The target is 4a-hydroxytetrahydrobiopterin dehydratase from Cytophagia, possibly a single domain of it: MMWETKENKLYKKFKFADFTQAIKFINQIAELANLVNHHPSILNNYNVVEIWLCTHDDNNQITAKDHELANMINEIK

The starting binder is a nanobody (VHH): QVQLVESGGGLVQAGDSLRLSCAASGRTPTFFYMGWFRQAPGKERERVASIYSSVEYIDYADSVKGRFTISRDNAKRTLYLQMNTLKPEDTAVYYCAALDTGAKVYWGQGTQVTVSS

This is the structural model for those sequences.
């Protein structure tokens, strides 16, 4: 599934085998977000993780930072 | 294995310039992110400057904007940090980091920069 534009944010939904794998993924995102100092909104329900990306400092618009973080997240696993 | 090696640190006076280098050795993968980080004694490690290869986006911490310049030589797989108008507050161990297309993060060993007033 590709990243979609939803309400001026990049959005993607990820599904995992179980809760442990979903949490592992979230921790990997945390490492990337801290590395680049750009942090997503994350929602987790059991084995499902939903991610939203936008840049608050630029009036909640999608920017190059959001696209780069999306690319980095796609490289996990 | 890939190793990142920083160089160019040292002791300087406030107002001086230094140029840091970070060279990759071994069989280097394609990196789509590289960055400089620093850690002062008793403080958390912080991001200083970042460069993204996919869109040539460069970002700086507010504390270094206008004074530091990040650059990269893709042919040599070398990252640079030009540090001008150094302040005592810039004293830290400086690390380079890289992220390959497989989401693996590589860290260097660090190089000490000390700025005396």
């Amino acid at each position: 599934m590709m990243w979609e534009t939803k309400e001026n944010k990049l959005y993607k939904k990820f599904k995992f085998a179980d809760f442990t794998q979903a949490i592992k993924f979230i921790n990997q995102i945390a490492e990337l977000a801290n590395l680049v100092n750009h942090h997503p909104s994350i929602l987790n329900n059991y084995n499902v993780v939903e991610i939203w990306l936008c840049t608050h400092d630029d009036n909640n618009q999608i920017t190059a930072k959001d696209h780069e973080l999306a690319n980095m997240i796609n490289e996990i696993k | 294995q890939v190793q990142l090696v920083e160089s160019g640190g040292g002791l300087v006076q406030a107002g001086d310039s230094l140029r840091l280098s970070c060279a990759a050795s071994g069989r280097t993968p394609t990196f789509f992110y590289m960055g400089w980080f620093r850690q002062a004694p008793g403080k958390e490690r912080e991001r200083v400057a970042s460069i993204y290869s996919s869109v040539e986006y460069i970002d700086y911490a507010d504390s270094v904007k206008g004074r530091f310049t990040i650059s990269r030589d893709n042919a040599k797989r070398t990252l640079y940090l030009q540090m001008n108008t150094l302040k005592p507050e810039d004293t830290a161990v400086y690390y380079c980091a890289a992220l390959d297309t497989g989401a693996k993060v590589y860290w260097g060993q660090g190089t000490q920069v000390t700025v005396s007033s």

The site is a largely helical surface of the target. Its helices present the hydrophobic L32, L35, V36, A64 and M72 among the polar and charged Q28, E31, K65, E68, N71 and E75, while I76 and K77 lie in a loop at the C-terminus. Both chains are numbered sequentially, so nanobody positions do not follow an antibody numbering scheme. Every structure and every judgment of binding here is computed, and none is measured. The starting nanobody, which the model cannot place on the target with confidence, serves as the current lead until a design outranks it.

The first design changes V to G at position 55, in CDR2, and ranks about level with the current lead. Glycine removes a branched side chain and frees the backbone, but the binding mode remains uncertain, so there are no reliable contacts to compare.

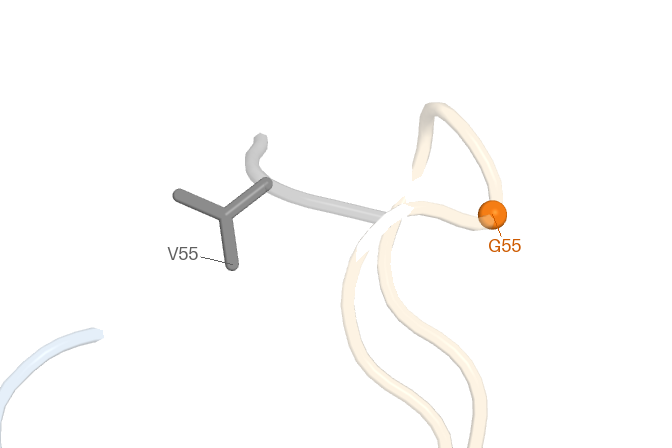
V to G at position 55, with the old binder overlaid on the new pose and no target residue near enough to draw; close-ups show old side chains in gray, new ones in orange and target residues in blue. Here and below, any dashes link polar atoms that lie close in one sampled model; the discussion ignores those that don't recur across predictions.

Mutating F to W at position 32 and Y to F at position 33, both in CDR1, is computed to be neutral. One ring grows and the other loses its hydroxyl, yet both positions stay aromatic and the nanobody still lacks a convincing placement.

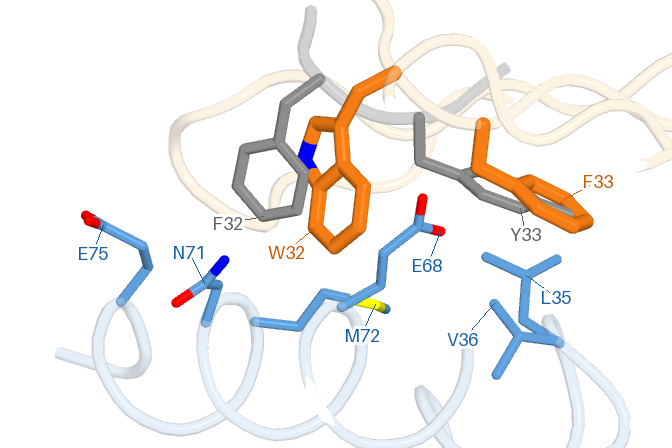
F to W at position 32 and Y to F at position 33, with target L35, V36, E68, N71, M72 and E75.

With Y to F at position 57, in CDR2, the nanobody is no more likely to bind, by the model. Only a hydroxyl is removed, and without a trustworthy pose its role cannot be judged.

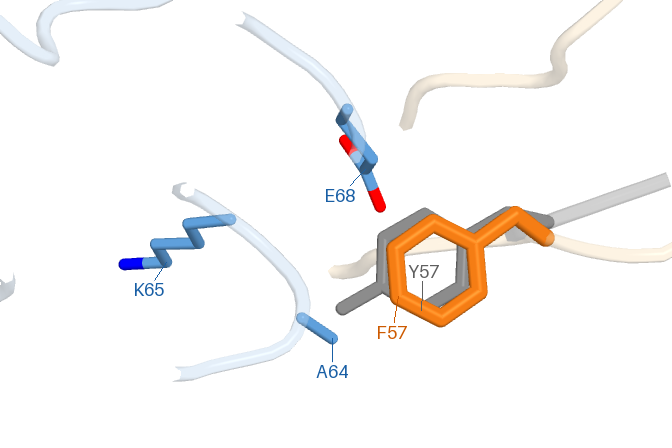
Y to F at position 57, with the old binder overlaid on the new pose, near target A64, K65 and E68.

F to Y at position 32 leaves the ranking essentially unchanged. Adding a hydrogen-bonding group to this CDR1 ring does not settle the nanobody on the target.

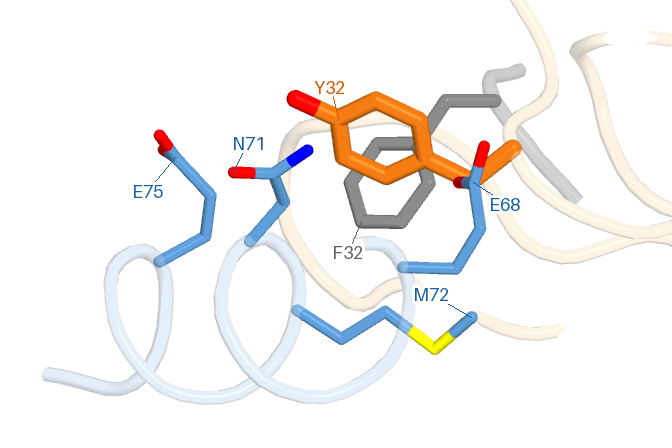
F to Y at position 32, with target E68, N71, M72 and E75.

F to L at position 32 gives a far better predicted binder. A confident pose emerges, with the leucine resting against target E75. Since phenylalanine, tyrosine and tryptophan (the last tested with a second mutation) all leave the pose unresolved, a smaller, flexible aliphatic side chain probably fits against this helix where a rigid ring does not. This design becomes the current lead.

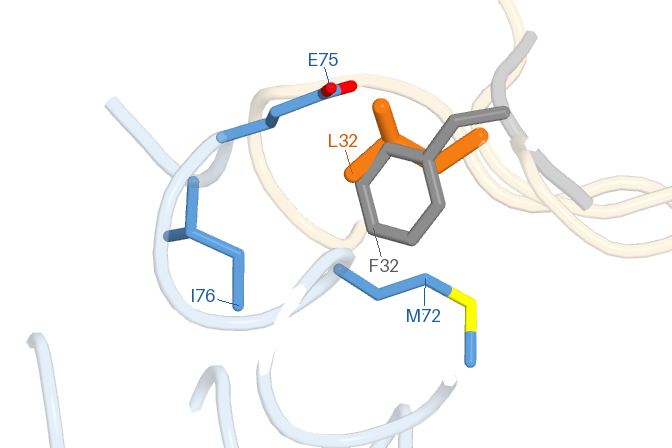
F to L at position 32, with the old binder overlaid on the new pose, near target M72, E75 and I76.

The next design combines I to T at position 58, in CDR2, with G to S at position 102, in CDR3, and is expected to enhance affinity. Position 58 makes no persistent contact with the target as either residue, and position 102 keeps its backbone hydrogen bond to target Q28. The new contact lies elsewhere, between binder L99 and target E31. Serine may restrain the loop more than glycine does, but neither mutation is tested alone, so the gain belongs to the pair. Both are carried forward in the current lead.

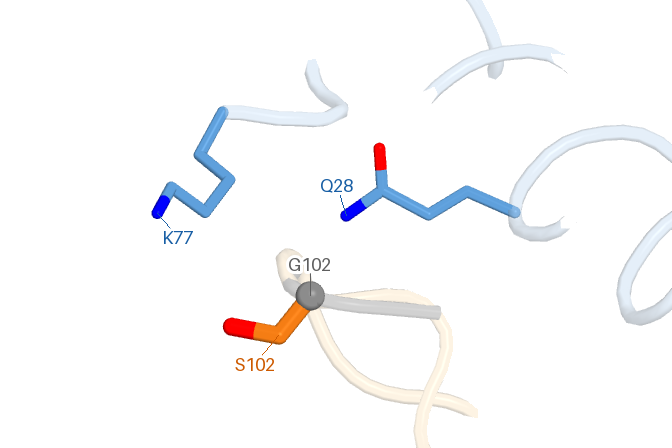
G to S at position 102, with target Q28 and K77.

Y to N at position 52, in CDR2, together with V to M at position 105, in CDR3, ranks far worse. The tyrosine lies across target V36, E68 and M72, whereas asparagine touches only E68, to which it forms a hydrogen bond. Methionine keeps the valine's contact with target L35 and also reaches E31. The surroundings shift too: binder Y33 gains target L32 and a hydrogen bond to E68, and binder R47 moves away from the similarly charged target K65, but binder Y57 and W107 lose target A64 and L35, respectively. The new polar bonds may be poor compensation for this rearranged packing, although the loss cannot be assigned to either mutation.

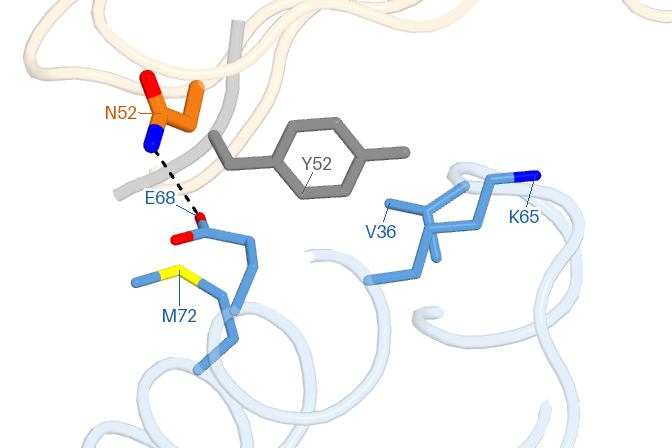
Y to N at position 52, with target V36, K65, E68 and M72.

V to I at position 105 is about as good a predicted binder as the current lead. Isoleucine meets target L35 just as valine does, while binder L99 loses touch with target E31. Either branched hydrophobic residue seems adequate here, and valine stays.

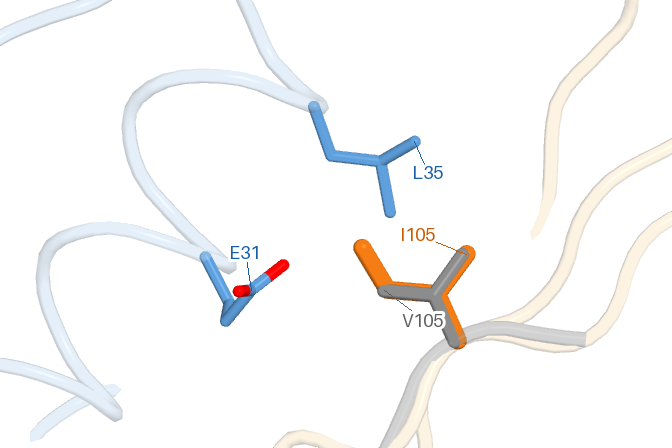
V to I at position 105, with target E31 and L35.

Changing T to L at position 101, in CDR3, is expected to have little effect on affinity and is not retained. The main-chain hydrogen bond between this residue and target K77 survives, as suits an interaction that involves neither side chain. Leucine also leans against K77, with no evident benefit.

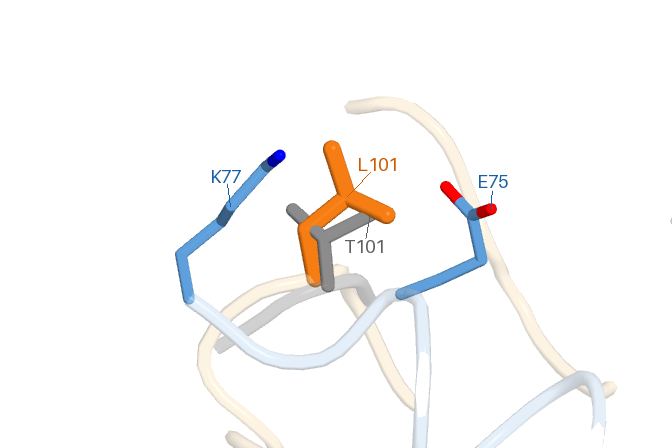
T to L at position 101, with target E75 and K77.

A to V at position 103, also in CDR3, is computed to be unfavorable. Alanine touches only target Q28, while valine extends to E31 and I76 as well. Binder Y33 and T101 gain contacts with target M72 and K77, respectively, and binder L99 loses target E31. These changes do not readily explain the decline. One possibility is that the branched side chain crowds the loop against a partly polar stretch of the helix.

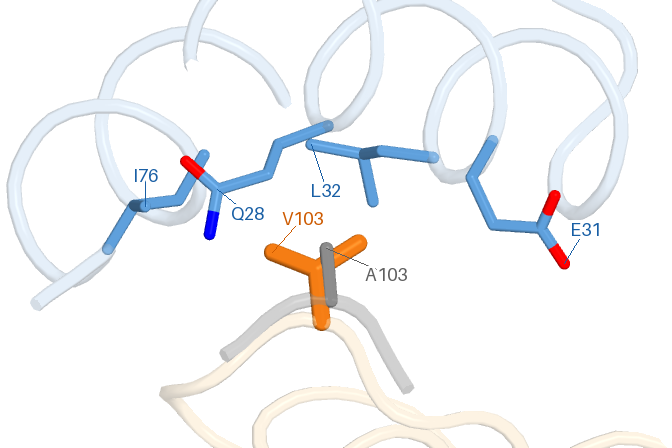
A to V at position 103, with target Q28, E31, L32 and I76.

A design with S to N at position 53, in CDR2, and S to L at position 102 ranks about the same as the current lead. Binder S53 only grazes target E68 and M72, and asparagine makes no lasting contact. Leucine preserves the backbone hydrogen bond to target Q28 and, along with binder T101, comes to lie against target K77. Again, added contact with this lysine brings no net gain, and both serines remain.

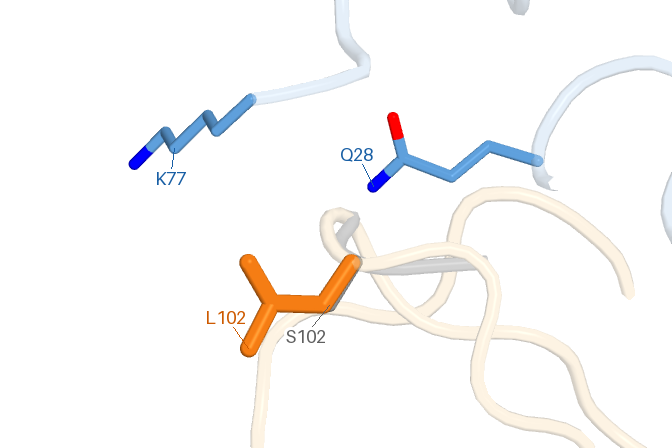
S to L at position 102, with target Q28 and K77.

Y to R at position 33, in CDR1, and L to W at position 99, in CDR3, make the nanobody far less likely to bind, by the model. In the current lead, the tyrosine covers target L35 and V36, and the leucine sits against target E31, L32 and L35. After the mutations, the model can no longer dock the nanobody with confidence. A charge beside this hydrophobic patch could be costly, as could a bulky indole in the leucine's place, and the design does not distinguish between them.

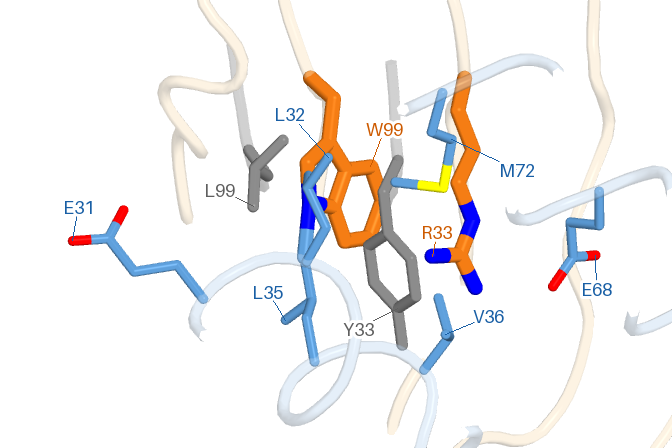
Y to R at position 33 and L to W at position 99, with target E31, L32, L35, V36, E68 and M72.

Pairing Y to V at position 52 with S to T at position 102 is computed to be roughly neutral. Valine retains target M72 but gives up V36 and E68, and threonine keeps the backbone bond to target Q28. Binder Y33 now reaches target M72 and binder T101 reaches target K77, while binder L32, Y57 and L99 lose target M72, K65 and E31, respectively. Repacking by Y33 may offset the smaller side chain at 52. The pair is not adopted, but it indicates that a ring there is not indispensable.

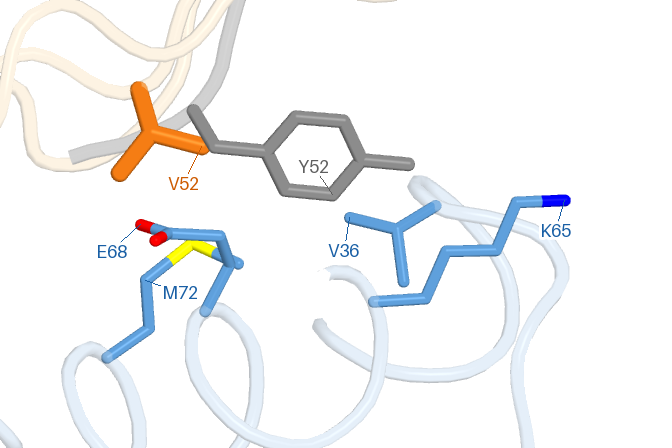
Y to V at position 52, with target V36, K65, E68 and M72.

V to T at position 55 yields a better predicted binder. Valine has no stable contact with the target, whereas threonine sits against target E68 and forms a hydrogen bond with it. The two side chains are nearly the same shape, so the likely source of the gain is the hydroxyl, a good donor for a carboxylate. Binder Y57 loses target K65 and binder L99 loses target E31, which suggests that neither contact is essential. The mutation joins the current lead.

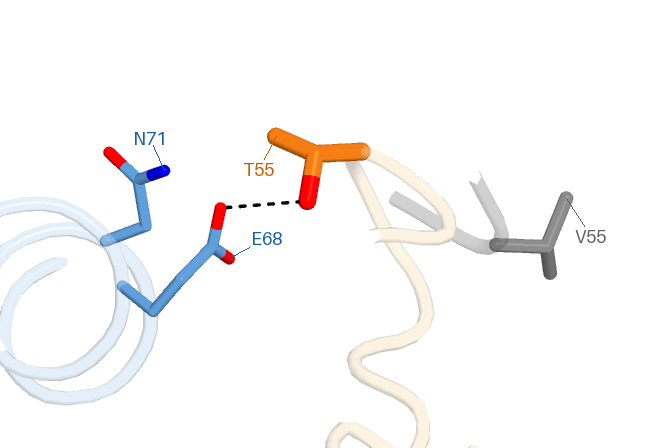
V to T at position 55, with the old binder overlaid on the new pose, near target E68 and N71.

Y to F at position 52 leaves predicted affinity much as it was. Phenylalanine spans target V36, E68 and M72 as tyrosine does, so the hydroxyl appears dispensable. Binder S54 gains a contact and a hydrogen bond with target N71 without lifting the ranking, and tyrosine is kept.

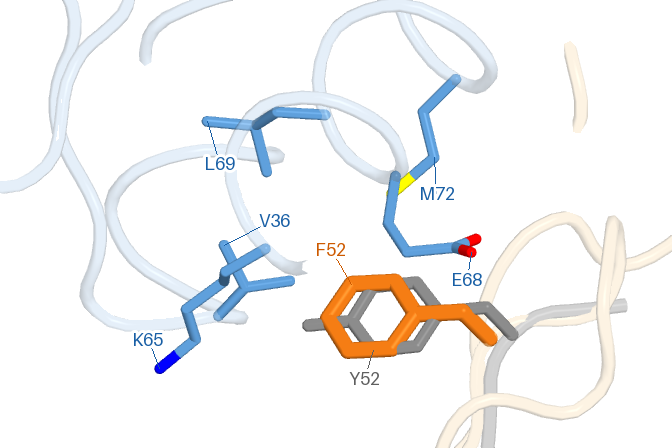
Y to F at position 52, with target V36, K65, E68, L69 and M72.

Y to L at position 52 makes a far poorer predicted binder. Leucine still meets target E68 and M72 but falls short of V36, while binder L32 loses target M72 and the framework residue R47 loses target V36. Thinner coverage of these hydrophobic residues is a plausible cause, though an incomplete one, since the valine design also loses V36 and holds its rank. That design has a second mutation, a different residue at 55 and a new contact from Y33, and the contacts alone do not resolve the difference.

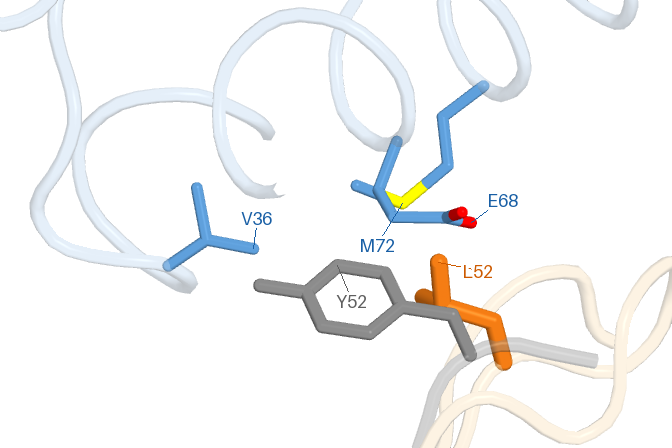
Y to L at position 52, with target V36, E68 and M72.

The best design overall carries F to L at position 32, V to T at position 55, I to T at position 58 and G to S at position 102. It has a confidently modelled interface and is a far better predicted binder than the starting nanobody.

Its sequence is: QVQLVESGGGLVQAGDSLRLSCAASGRTPTFLYMGWFRQAPGKERERVASIYSSTEYTDYADSVKGRFTISRDNAKRTLYLQMNTLKPEDTAVYYCAALDTSAKVYWGQGTQVTVSS

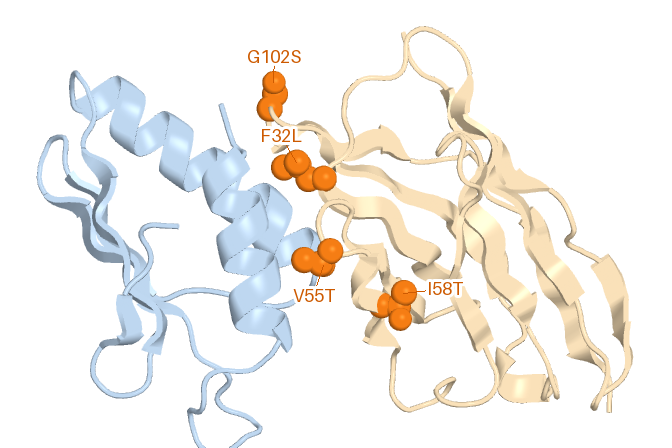
The final complex, with the target in pale blue, the binder in pale orange and the side chains that differ from the start as orange spheres.

For this target, the predictions favor a binder that covers the hydrophobic L32, L35, V36 and M72 with well-fitted nonpolar groups. Binder Y33, L99 and V105, assisted by the framework residues F37 and W107, gather around target L35, with isoleucine equally acceptable at 105. Binder position 32 does best with leucine, which lies against target M72 and E75. At binder position 52, tyrosine or phenylalanine is the most dependable choice, bridging target V36, E68 and M72, although valine is tolerated in one combination.

Around this core, the model favors a small hydrogen-bond donor, threonine, at binder position 55 for target E68. Binder Y57 rests on target A64 and E68, and binder D59 forms a salt bridge with target K65, a lysine that also lies close to the positive binder R47; neither charged binder position is varied here. CDR3 holds target K77 and Q28 through the backbone at positions 101 and 102, which accept several side chains, while position 103 does better as alanine than as valine. T58 and S102 are favored as a pair.

The predictions argue against an aromatic residue at binder position 32, leucine at 52, asparagine at 52 combined with methionine at 105, and arginine at 33 combined with tryptophan at 99. They also give no reason to add bulk to CDR3 merely for more contact with target E31, I76 or K77.